User: The target is the sulfur carrier protein ThiS from Planctomycetaceae, and the binder is a nanobody.

Target sequence: MAELNAQQSPGEIVVTINSQERSLPVEMNLTQLIELLKLEPRYLAIELNGQVISRKLHATTRLTEGDVLEVVTLVGGG
Starting nanobody sequence: QVQLQESGGGLVQAGDSLRLSCTTSGSTSSISIMGWFRQAPGEEREFGASIYSGGSTNYADSVKGRFTISRDNAKNTVYLQMNSLKAEDTAVYYCAAFVGITPRRGNLFDYWGQGTQVTVSS

Modelled complex:
């Protein structure tokens, strides 16, 4: 039995990104995540819980506890 | 290492404004997120506001519209402008910093200031 005095880690959620758990700040949206990871938004796609999220929706898509993300780098064939 | 120092707390009346400052020193170029948290007596520490290195901000619903977080990079200082203060805002306010890539097991904010007391009398 875990003894938790009505406490949680303050200000964070846990999500899975590319099969790895990560702690992220509460209220984070996908634009903020891309910036935190130092990725180029023009060259990636994001699936959130199995659904591709278009770039125009990144700034309004908020992450929540337990979310599962796949961040895929888009490379062109020549 | 990052060191954080809050200032600007005090005793004010309900409806007043107060501006908190958090000055950072040390390896500040690595800071990805600065945040303000608060803890009322007998309560757990709660998120108030955050600002990312790219400039975007987030707020807890309880302070949205009343508090504004901002940053002056030349001074390595983050501010929390608190307007329309209520008795419920009475707390110790902590500045916190997140550096780099998140760990797998929580403990996102590794650096904390010592806190500054804000007391709002009715």

Structures and binding outcomes here all come from computed predictions; no assay has measured any of them. Numbering runs sequentially along each chain.

Would you expect Phe109Tyr, in CDR3, to help this binder engage the target?

Expert: No, predicted engagement seems unaffected, so the starting design stays the running best. Phe109 only grazes target Gly11, and Tyr109 only grazes target Pro25. The backbone pairing between binder Pro103 and target Ser23 disappears. Both side chains are aromatic and similar in size, which may be why little changes.

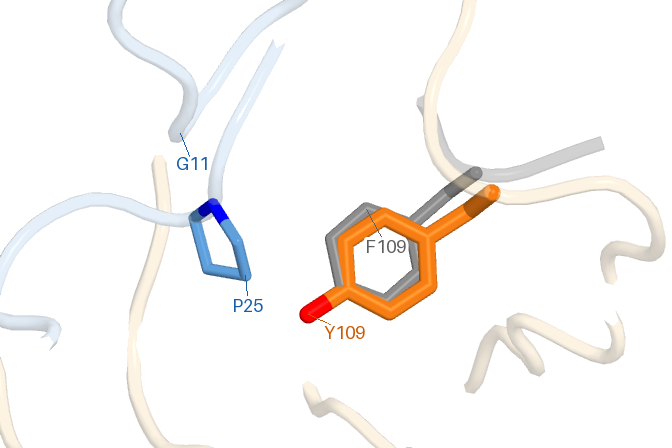
Phe109Tyr near target Gly11 and Pro25, with the old side chain gray, the new one orange and the target blue. Here and below, any dashes link polar atoms that lie close in one sampled model; the description keeps to bonds found in a majority of the models.

User: Describe the binding consequence of the variant with Ile101Leu and Arg104Lys, both in CDR3.

Expert: Decline, by prediction. In the running best, Ile101 brushes target Leu37, while Arg104 sits lightly against target Gln20 and Glu21. The variant's placement is too uncertain to read new contacts. Both replacements keep the general character of the side chain, so the contacts don't explain the loss, nor can it be assigned to either one.

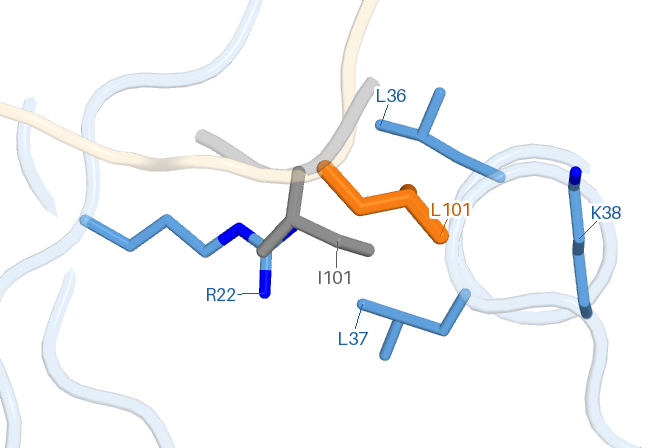
Ile101Leu beside target Arg22, Leu36, Leu37 and Lys38.

User: What happens to binding of the target when the binder carries Gly106Pro in CDR3?

Expert: Binding probably deteriorates. Gly106 uses its backbone to hydrogen-bond with target Ser23, and no reliable contact can be read for Pro106. Proline is much more rigid than glycine, so it may prevent the loop from taking the shape this contact needs.

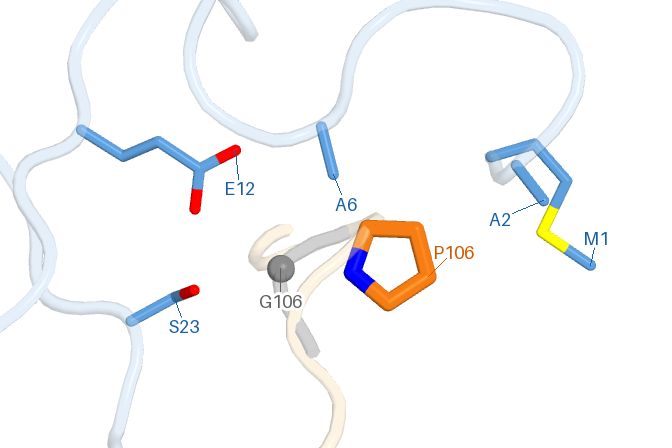
Gly106Pro, with target Met1, Ala2, Ala6, Glu12 and Ser23 drawn.

User: Would the Thr102Ser variant, also in CDR3, be preferred over the running best for engaging the target?

Expert: No, the running best is predicted to bind better. Its Thr102 rests against target Arg22, Leu24 and Leu36, whereas the position of Ser102 is not predicted with confidence. Serine lacks threonine's methyl group, so a likely cost in this design is some nonpolar contact with the two leucines.

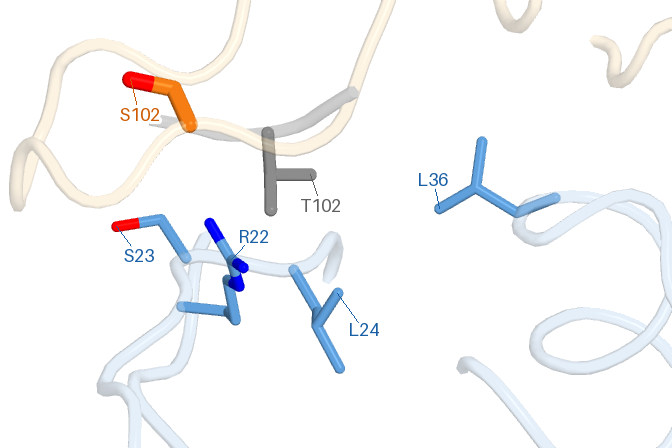
Thr102Ser near target Arg22, Ser23, Leu24 and Leu36.

User: Would you expect Gly54Ser in CDR2, together with Phe98Leu and Phe109Tyr in CDR3, to help the binder engage the target?

Expert: Yes, it should help, according to the prediction, and all three replacements carry forward into a new running best. Ser54 hydrogen-bonds to target Glu35 through both backbone and side chain, and neighboring Ser53 also bonds to Glu35. Leu98 touches target Pro25 and Leu36 more lightly than Phe98 touched Leu36, but Ile101 now rests on Leu36. In exchange, CDR3 loses backbone hydrogen bonds from Pro103 and Gly106 to Ser23 and from Leu108 to Glu12. The new polar contacts with Glu35 may outweigh those losses, though the trio doesn't show which replacement matters most.

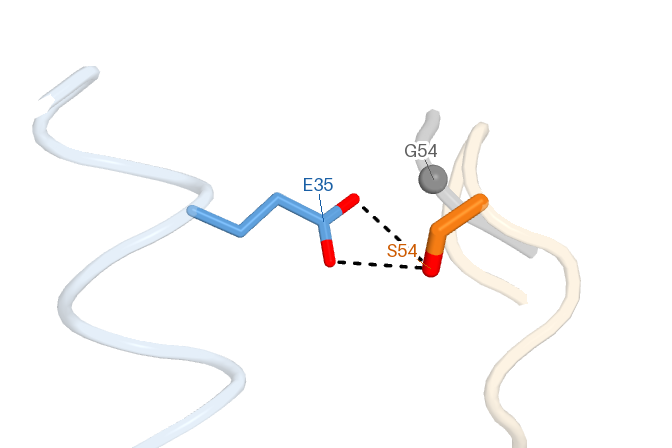
Gly54Ser facing target Glu35.

User: On that new design, describe the binding consequence of Tyr59Arg in CDR2 plus Asn107Lys in CDR3.

Expert: None, as far as the prediction shows; the running best stays. Arg59 still only skims target Glu27, and Lys107 still only skims target Ser9 and Glu12. Elsewhere, Arg105 gains contact with Val14 and Trp112 with Pro10, while Phe47 loses Glu27 and the Ser53 and Ser54 backbone lose hydrogen bonds to Glu35. Positive charge could suit these acidic neighbors, but no salt bridge forms.

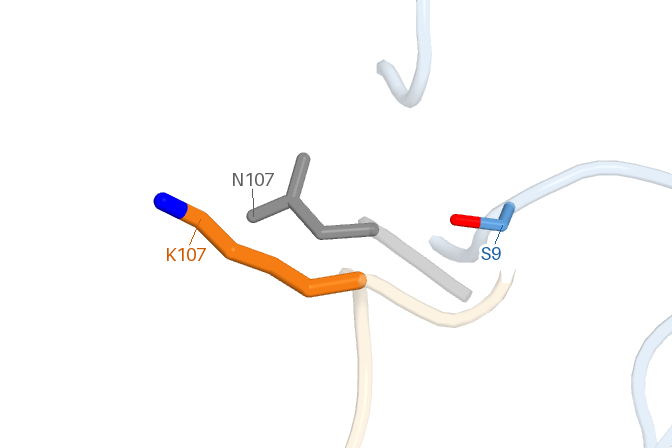
Asn107Lys beside target Ser9.

User: What happens to binding of the target when the binder carries Tyr109Phe, restoring the original CDR3 residue?

Expert: Binding probably deteriorates. Tyr109 lightly touches target Gly11 and Pro25; Phe109 keeps no steady contact, and Ile101 loses its hold on Leu36. The hydroxyl may be useful in this design, although it made no predicted difference in the starting one. The surrounding loop therefore seems to matter.

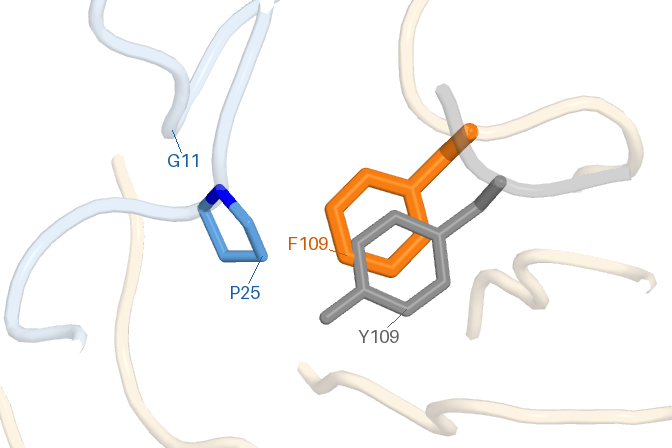
Tyr109Phe near target Gly11 and Pro25.

User: Would the Leu98Phe variant, which restores another original CDR3 residue, be preferred over the running best?

Expert: No, the running best is predicted to bind better. Phe98 makes fuller contact with target Leu36 than Leu98 does, and backbone hydrogen bonds return from Gly106 to Ser23 and Leu108 to Glu12. But Ser53 and the Ser54 backbone lose theirs to Glu35, and Ile101 moves from Leu36 to Lys38. The larger ring may gain its own contact by displacing its neighbors. This isolates leucine at 98 as a helpful part of the earlier trio.

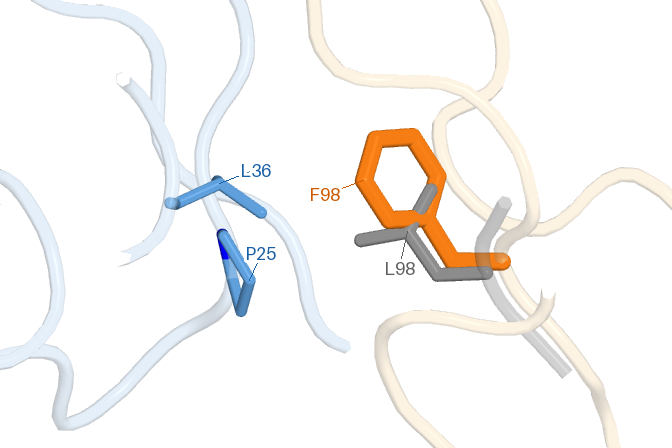
Leu98Phe against target Pro25 and Leu36.

User: Would you expect Thr102Gly in CDR3 to help this binder engage the target?

Expert: Yes, it should help, by prediction, and Gly102 joins the running best. In this design Thr102 merely touches target Ser23, having lost the broader contacts it made at the start. Gly102 lightly meets Arg22 and Ser23, and nearby Arg105 gains contact with Val14. With little side-chain contact to lose, glycine's flexibility may let the loop settle better.

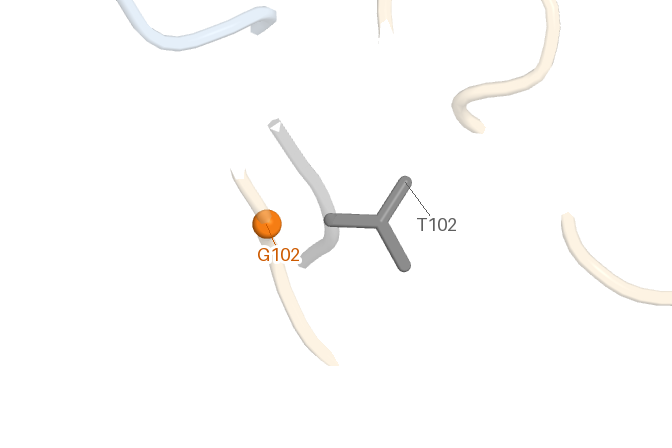
Thr102Gly in CDR3, where no target residue lies close enough to be drawn.

User: Describe the binding consequence of combining Tyr52Thr in CDR2 with Leu108Met in CDR3.

Expert: Decline, and a large one by prediction. Tyr52 lies against target Met28, Gln32 and Glu35, while Leu108 covers Glu12, Ser23, Leu24 and Pro25. Neither new residue has a reliable predicted placement. Threonine is much smaller than tyrosine and has no ring, so lost contact there is a plausible cause, but the pair leaves each share unresolved.

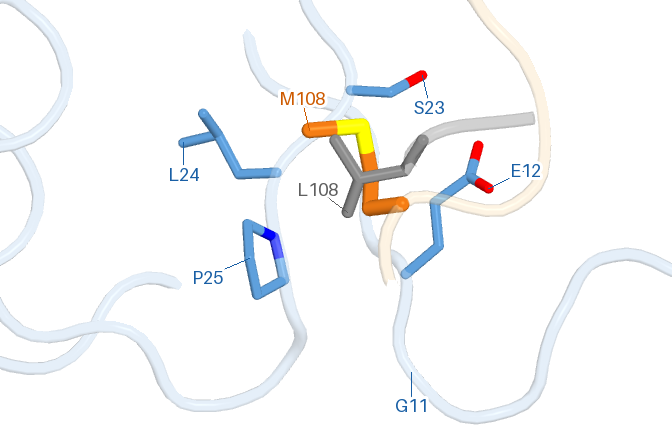
Leu108Met near target Gly11, Glu12, Ser23, Leu24 and Pro25.

User: What happens to binding of the target when Leu98Phe is tried again, now with Gly102 present?

Expert: Binding probably deteriorates, this time by a large margin. Phe98 again makes fuller contact with target Leu36, but Arg105 loses both its salt bridge with Glu21 and its contact with Val14. Binder Asp61 also moves away from like-charged Glu27, which should help if anything. As before, the bulky ring may disturb the contacts around it.

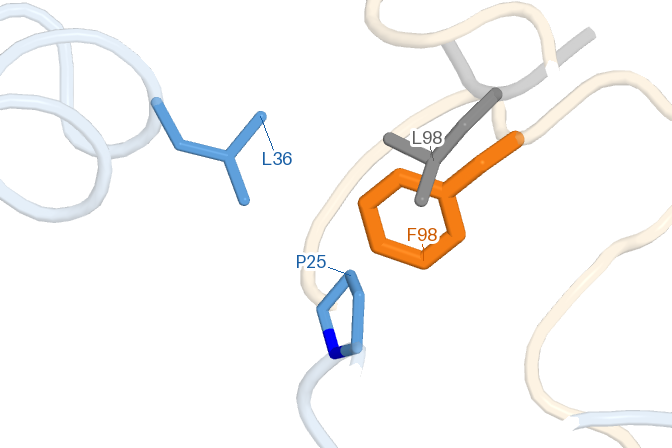
Leu98Phe against target Pro25 and Leu36, in the design carrying Gly102.

User: Would the variant with Tyr52Phe and Ser54Ala, both in CDR2, be preferred over the running best?

Expert: No, the running best is predicted to bind far better. Phe52 keeps target Met28 and Gln32 but loses Glu35. Ala54 keeps the backbone hydrogen bond to Glu35 but loses the side-chain one. Ile33 gains contact with Pro25, evidently too little to compensate. Both replacements remove a hydroxyl near acidic Glu35, a likely shared weakness, but their effects can't be separated.

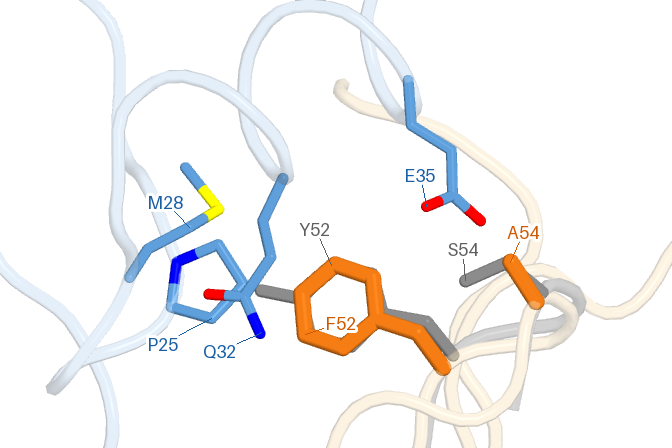
Tyr52Phe and Ser54Ala near target Pro25, Met28, Gln32 and Glu35.

User: Would you expect Ser32Gln and Ile33Val, both in CDR1, to help the binder engage the target?

Expert: Yes, it should help, by prediction, and both replacements enter the running best. Ser32 only grazes target Leu36 and Lys38, whereas the Gln32 side chain hydrogen-bonds to the backbone of Leu36 and rests against that residue. Val33 touches Leu36 more lightly than Ile33 did. Tyr52 also gains Leu36, Leu98 gains firmer contact with Pro25, and Asp61 no longer sits near Glu27. Glutamine's longer polar side chain plausibly contributes, but Val33's share is unknown.

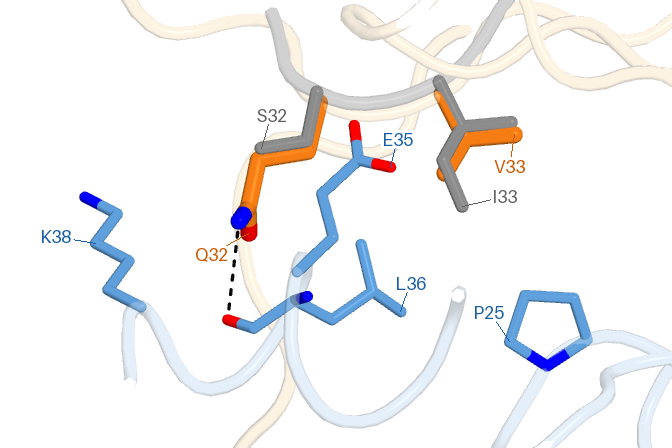
Ser32Gln and Ile33Val near target Pro25, Glu35, Leu36 and Lys38.

User: Describe the binding consequence of Arg105Thr with Leu108Asn, both in CDR3.

Expert: Decline, again large by prediction. Arg105's light contacts with target Gln7 and Ser23 vanish with Thr105. Leu108 covers Glu12, Ser23, Leu24 and Pro25, but Asn108 only brushes Glu12. Phe37 and Arg45 also lose Pro10, and Ile101 loses Leu37. Polar asparagine is probably a poor match for Leu24 and Pro25, though Arg105Thr may share the blame.

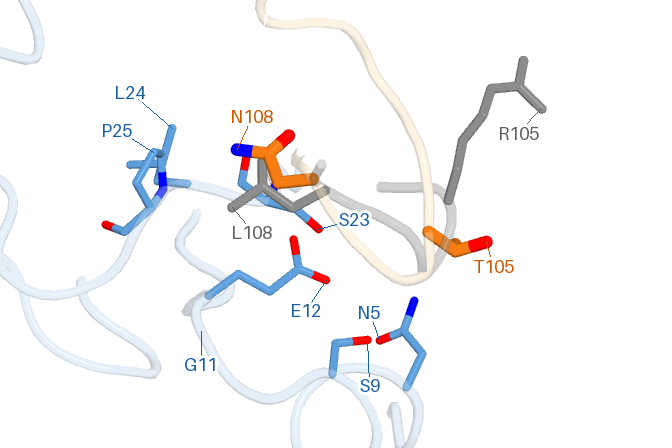
Arg105Thr and Leu108Asn, with target Asn5, Ser9, Gly11, Glu12, Ser23, Leu24 and Pro25 drawn.

User: What happens to binding of the target when the binder carries Ser53Thr in CDR2 and Tyr109Asp in CDR3?

Expert: Binding probably deteriorates greatly. Ser53 hydrogen-bonds to target Glu35 through its backbone, and Tyr109 lightly touches Pro10, Gly11 and Pro25. The variant's own placement is uncertain. Swapping an aromatic ring for a small charged group beside two prolines looks unfavorable, but the test doesn't separate it from Ser53Thr.

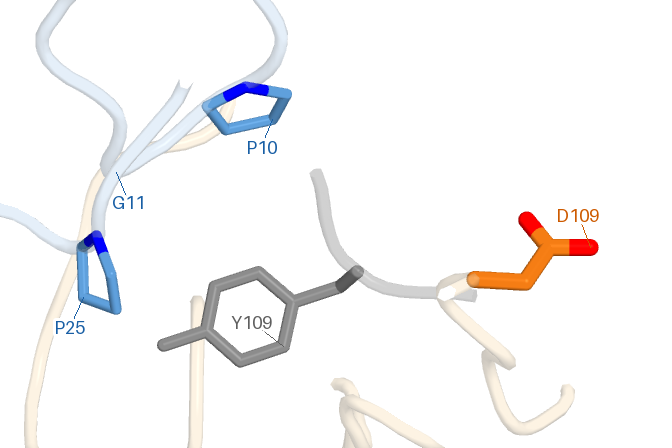
Tyr109Asp laid onto the earlier design's pose, near target Pro10, Gly11 and Pro25.

User: Would the Asn58Tyr variant, in CDR2, be preferred over the running best?

Expert: No, the running best is predicted to bind far better. The Asn58 side chain hydrogen-bonds to the backbone of target Glu27 and to Gln32 and Arg62, and also rests against Glu27. No dependable contacts can be read for Tyr58. Tyrosine is bulkier and lacks the amide group, so it probably can't replace this compact polar network.

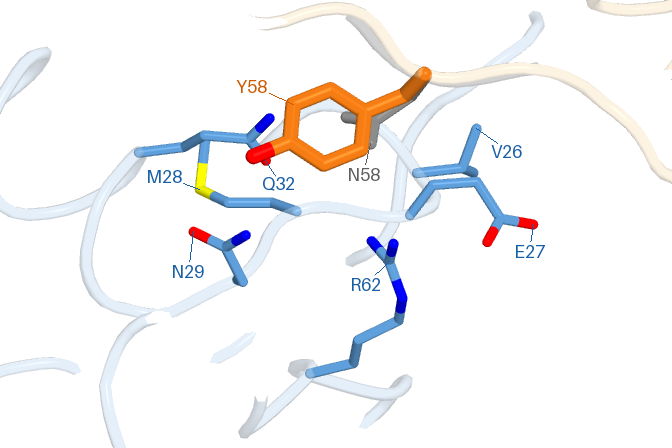
Asn58Tyr laid onto the earlier design's pose, near target Val26, Glu27, Met28, Asn29, Gln32 and Arg62.

User: Would you expect Tyr52Thr alone, in CDR2, to help this binder engage the target?

Expert: No, it should hinder engagement severely, by prediction. Tyr52 now spans target Met28, Gln32, Glu35 and Leu36, while Thr52 has no reliable placement. Threonine is probably too small to cover that surface. Tested alone, this replacement shows that losing Tyr52 is enough for a large predicted decline.

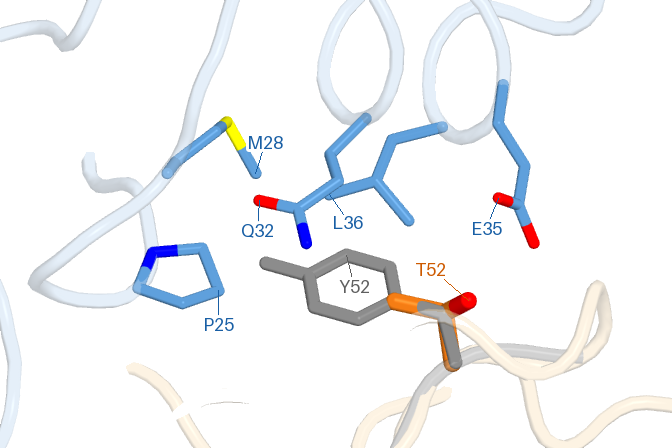
Tyr52Thr laid onto the earlier design's pose, near target Pro25, Met28, Gln32, Glu35 and Leu36.

User: Which design finishes as the overall best?

Expert: The one carrying Ser32Gln, Ile33Val, Gly54Ser, Phe98Leu, Thr102Gly and Phe109Tyr. It is predicted to bind far better than the starting nanobody, with a confidently modelled interface.

Final nanobody sequence: QVQLQESGGGLVQAGDSLRLSCTTSGSTSSIQVMGWFRQAPGEEREFGASIYSSGSTNYADSVKGRFTISRDNAKNTVYLQMNSLKAEDTAVYYCAALVGIGPRRGNLYDYWGQGTQVTVSS

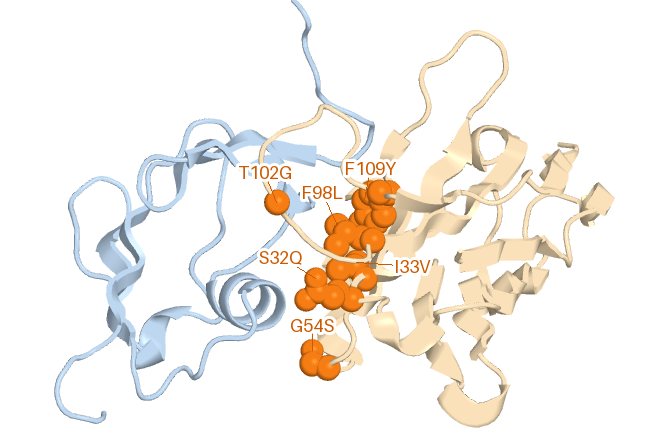
The whole final complex, with the target pale blue, the binder pale orange and the side chains that differ from the start shown as orange spheres.

User: What does this target want from a binder?

Expert: The predictions favor a CDR2 that combines an aromatic residue with compact polar ones. Tyr52 covers target Met28, Gln32, Glu35 and Leu36, and threonine is a poor substitute. Asn58 serves Glu27, Gln32 and Arg62 with a small amide that tyrosine doesn't replace. Ser54 suits Glu35, though its value was never isolated.

In CDR1, Gln32 is favored for reaching Leu36, with the caveat that it arrived alongside Val33. In CDR3, the predictions favor leucine over phenylalanine at 98, and a nonpolar Leu108 against Leu24 and Pro25, although 108 was only changed in pairs. Position 102 depends on context: serine did worse than threonine in the starting loop, but glycine did better once the loop had shifted. Tyr109 likewise matters only after that shift. Arg104 forms a salt bridge with Glu21 in the final model, a sensible use of positive charge, though its one replacement came with another.

What to avoid, on these predictions, is proline at 106, extra bulk at 58 or 98, and loss of the ring at 52. Polar or charged replacements at 108 and 109 also look risky, with less certainty because each was tested with a partner.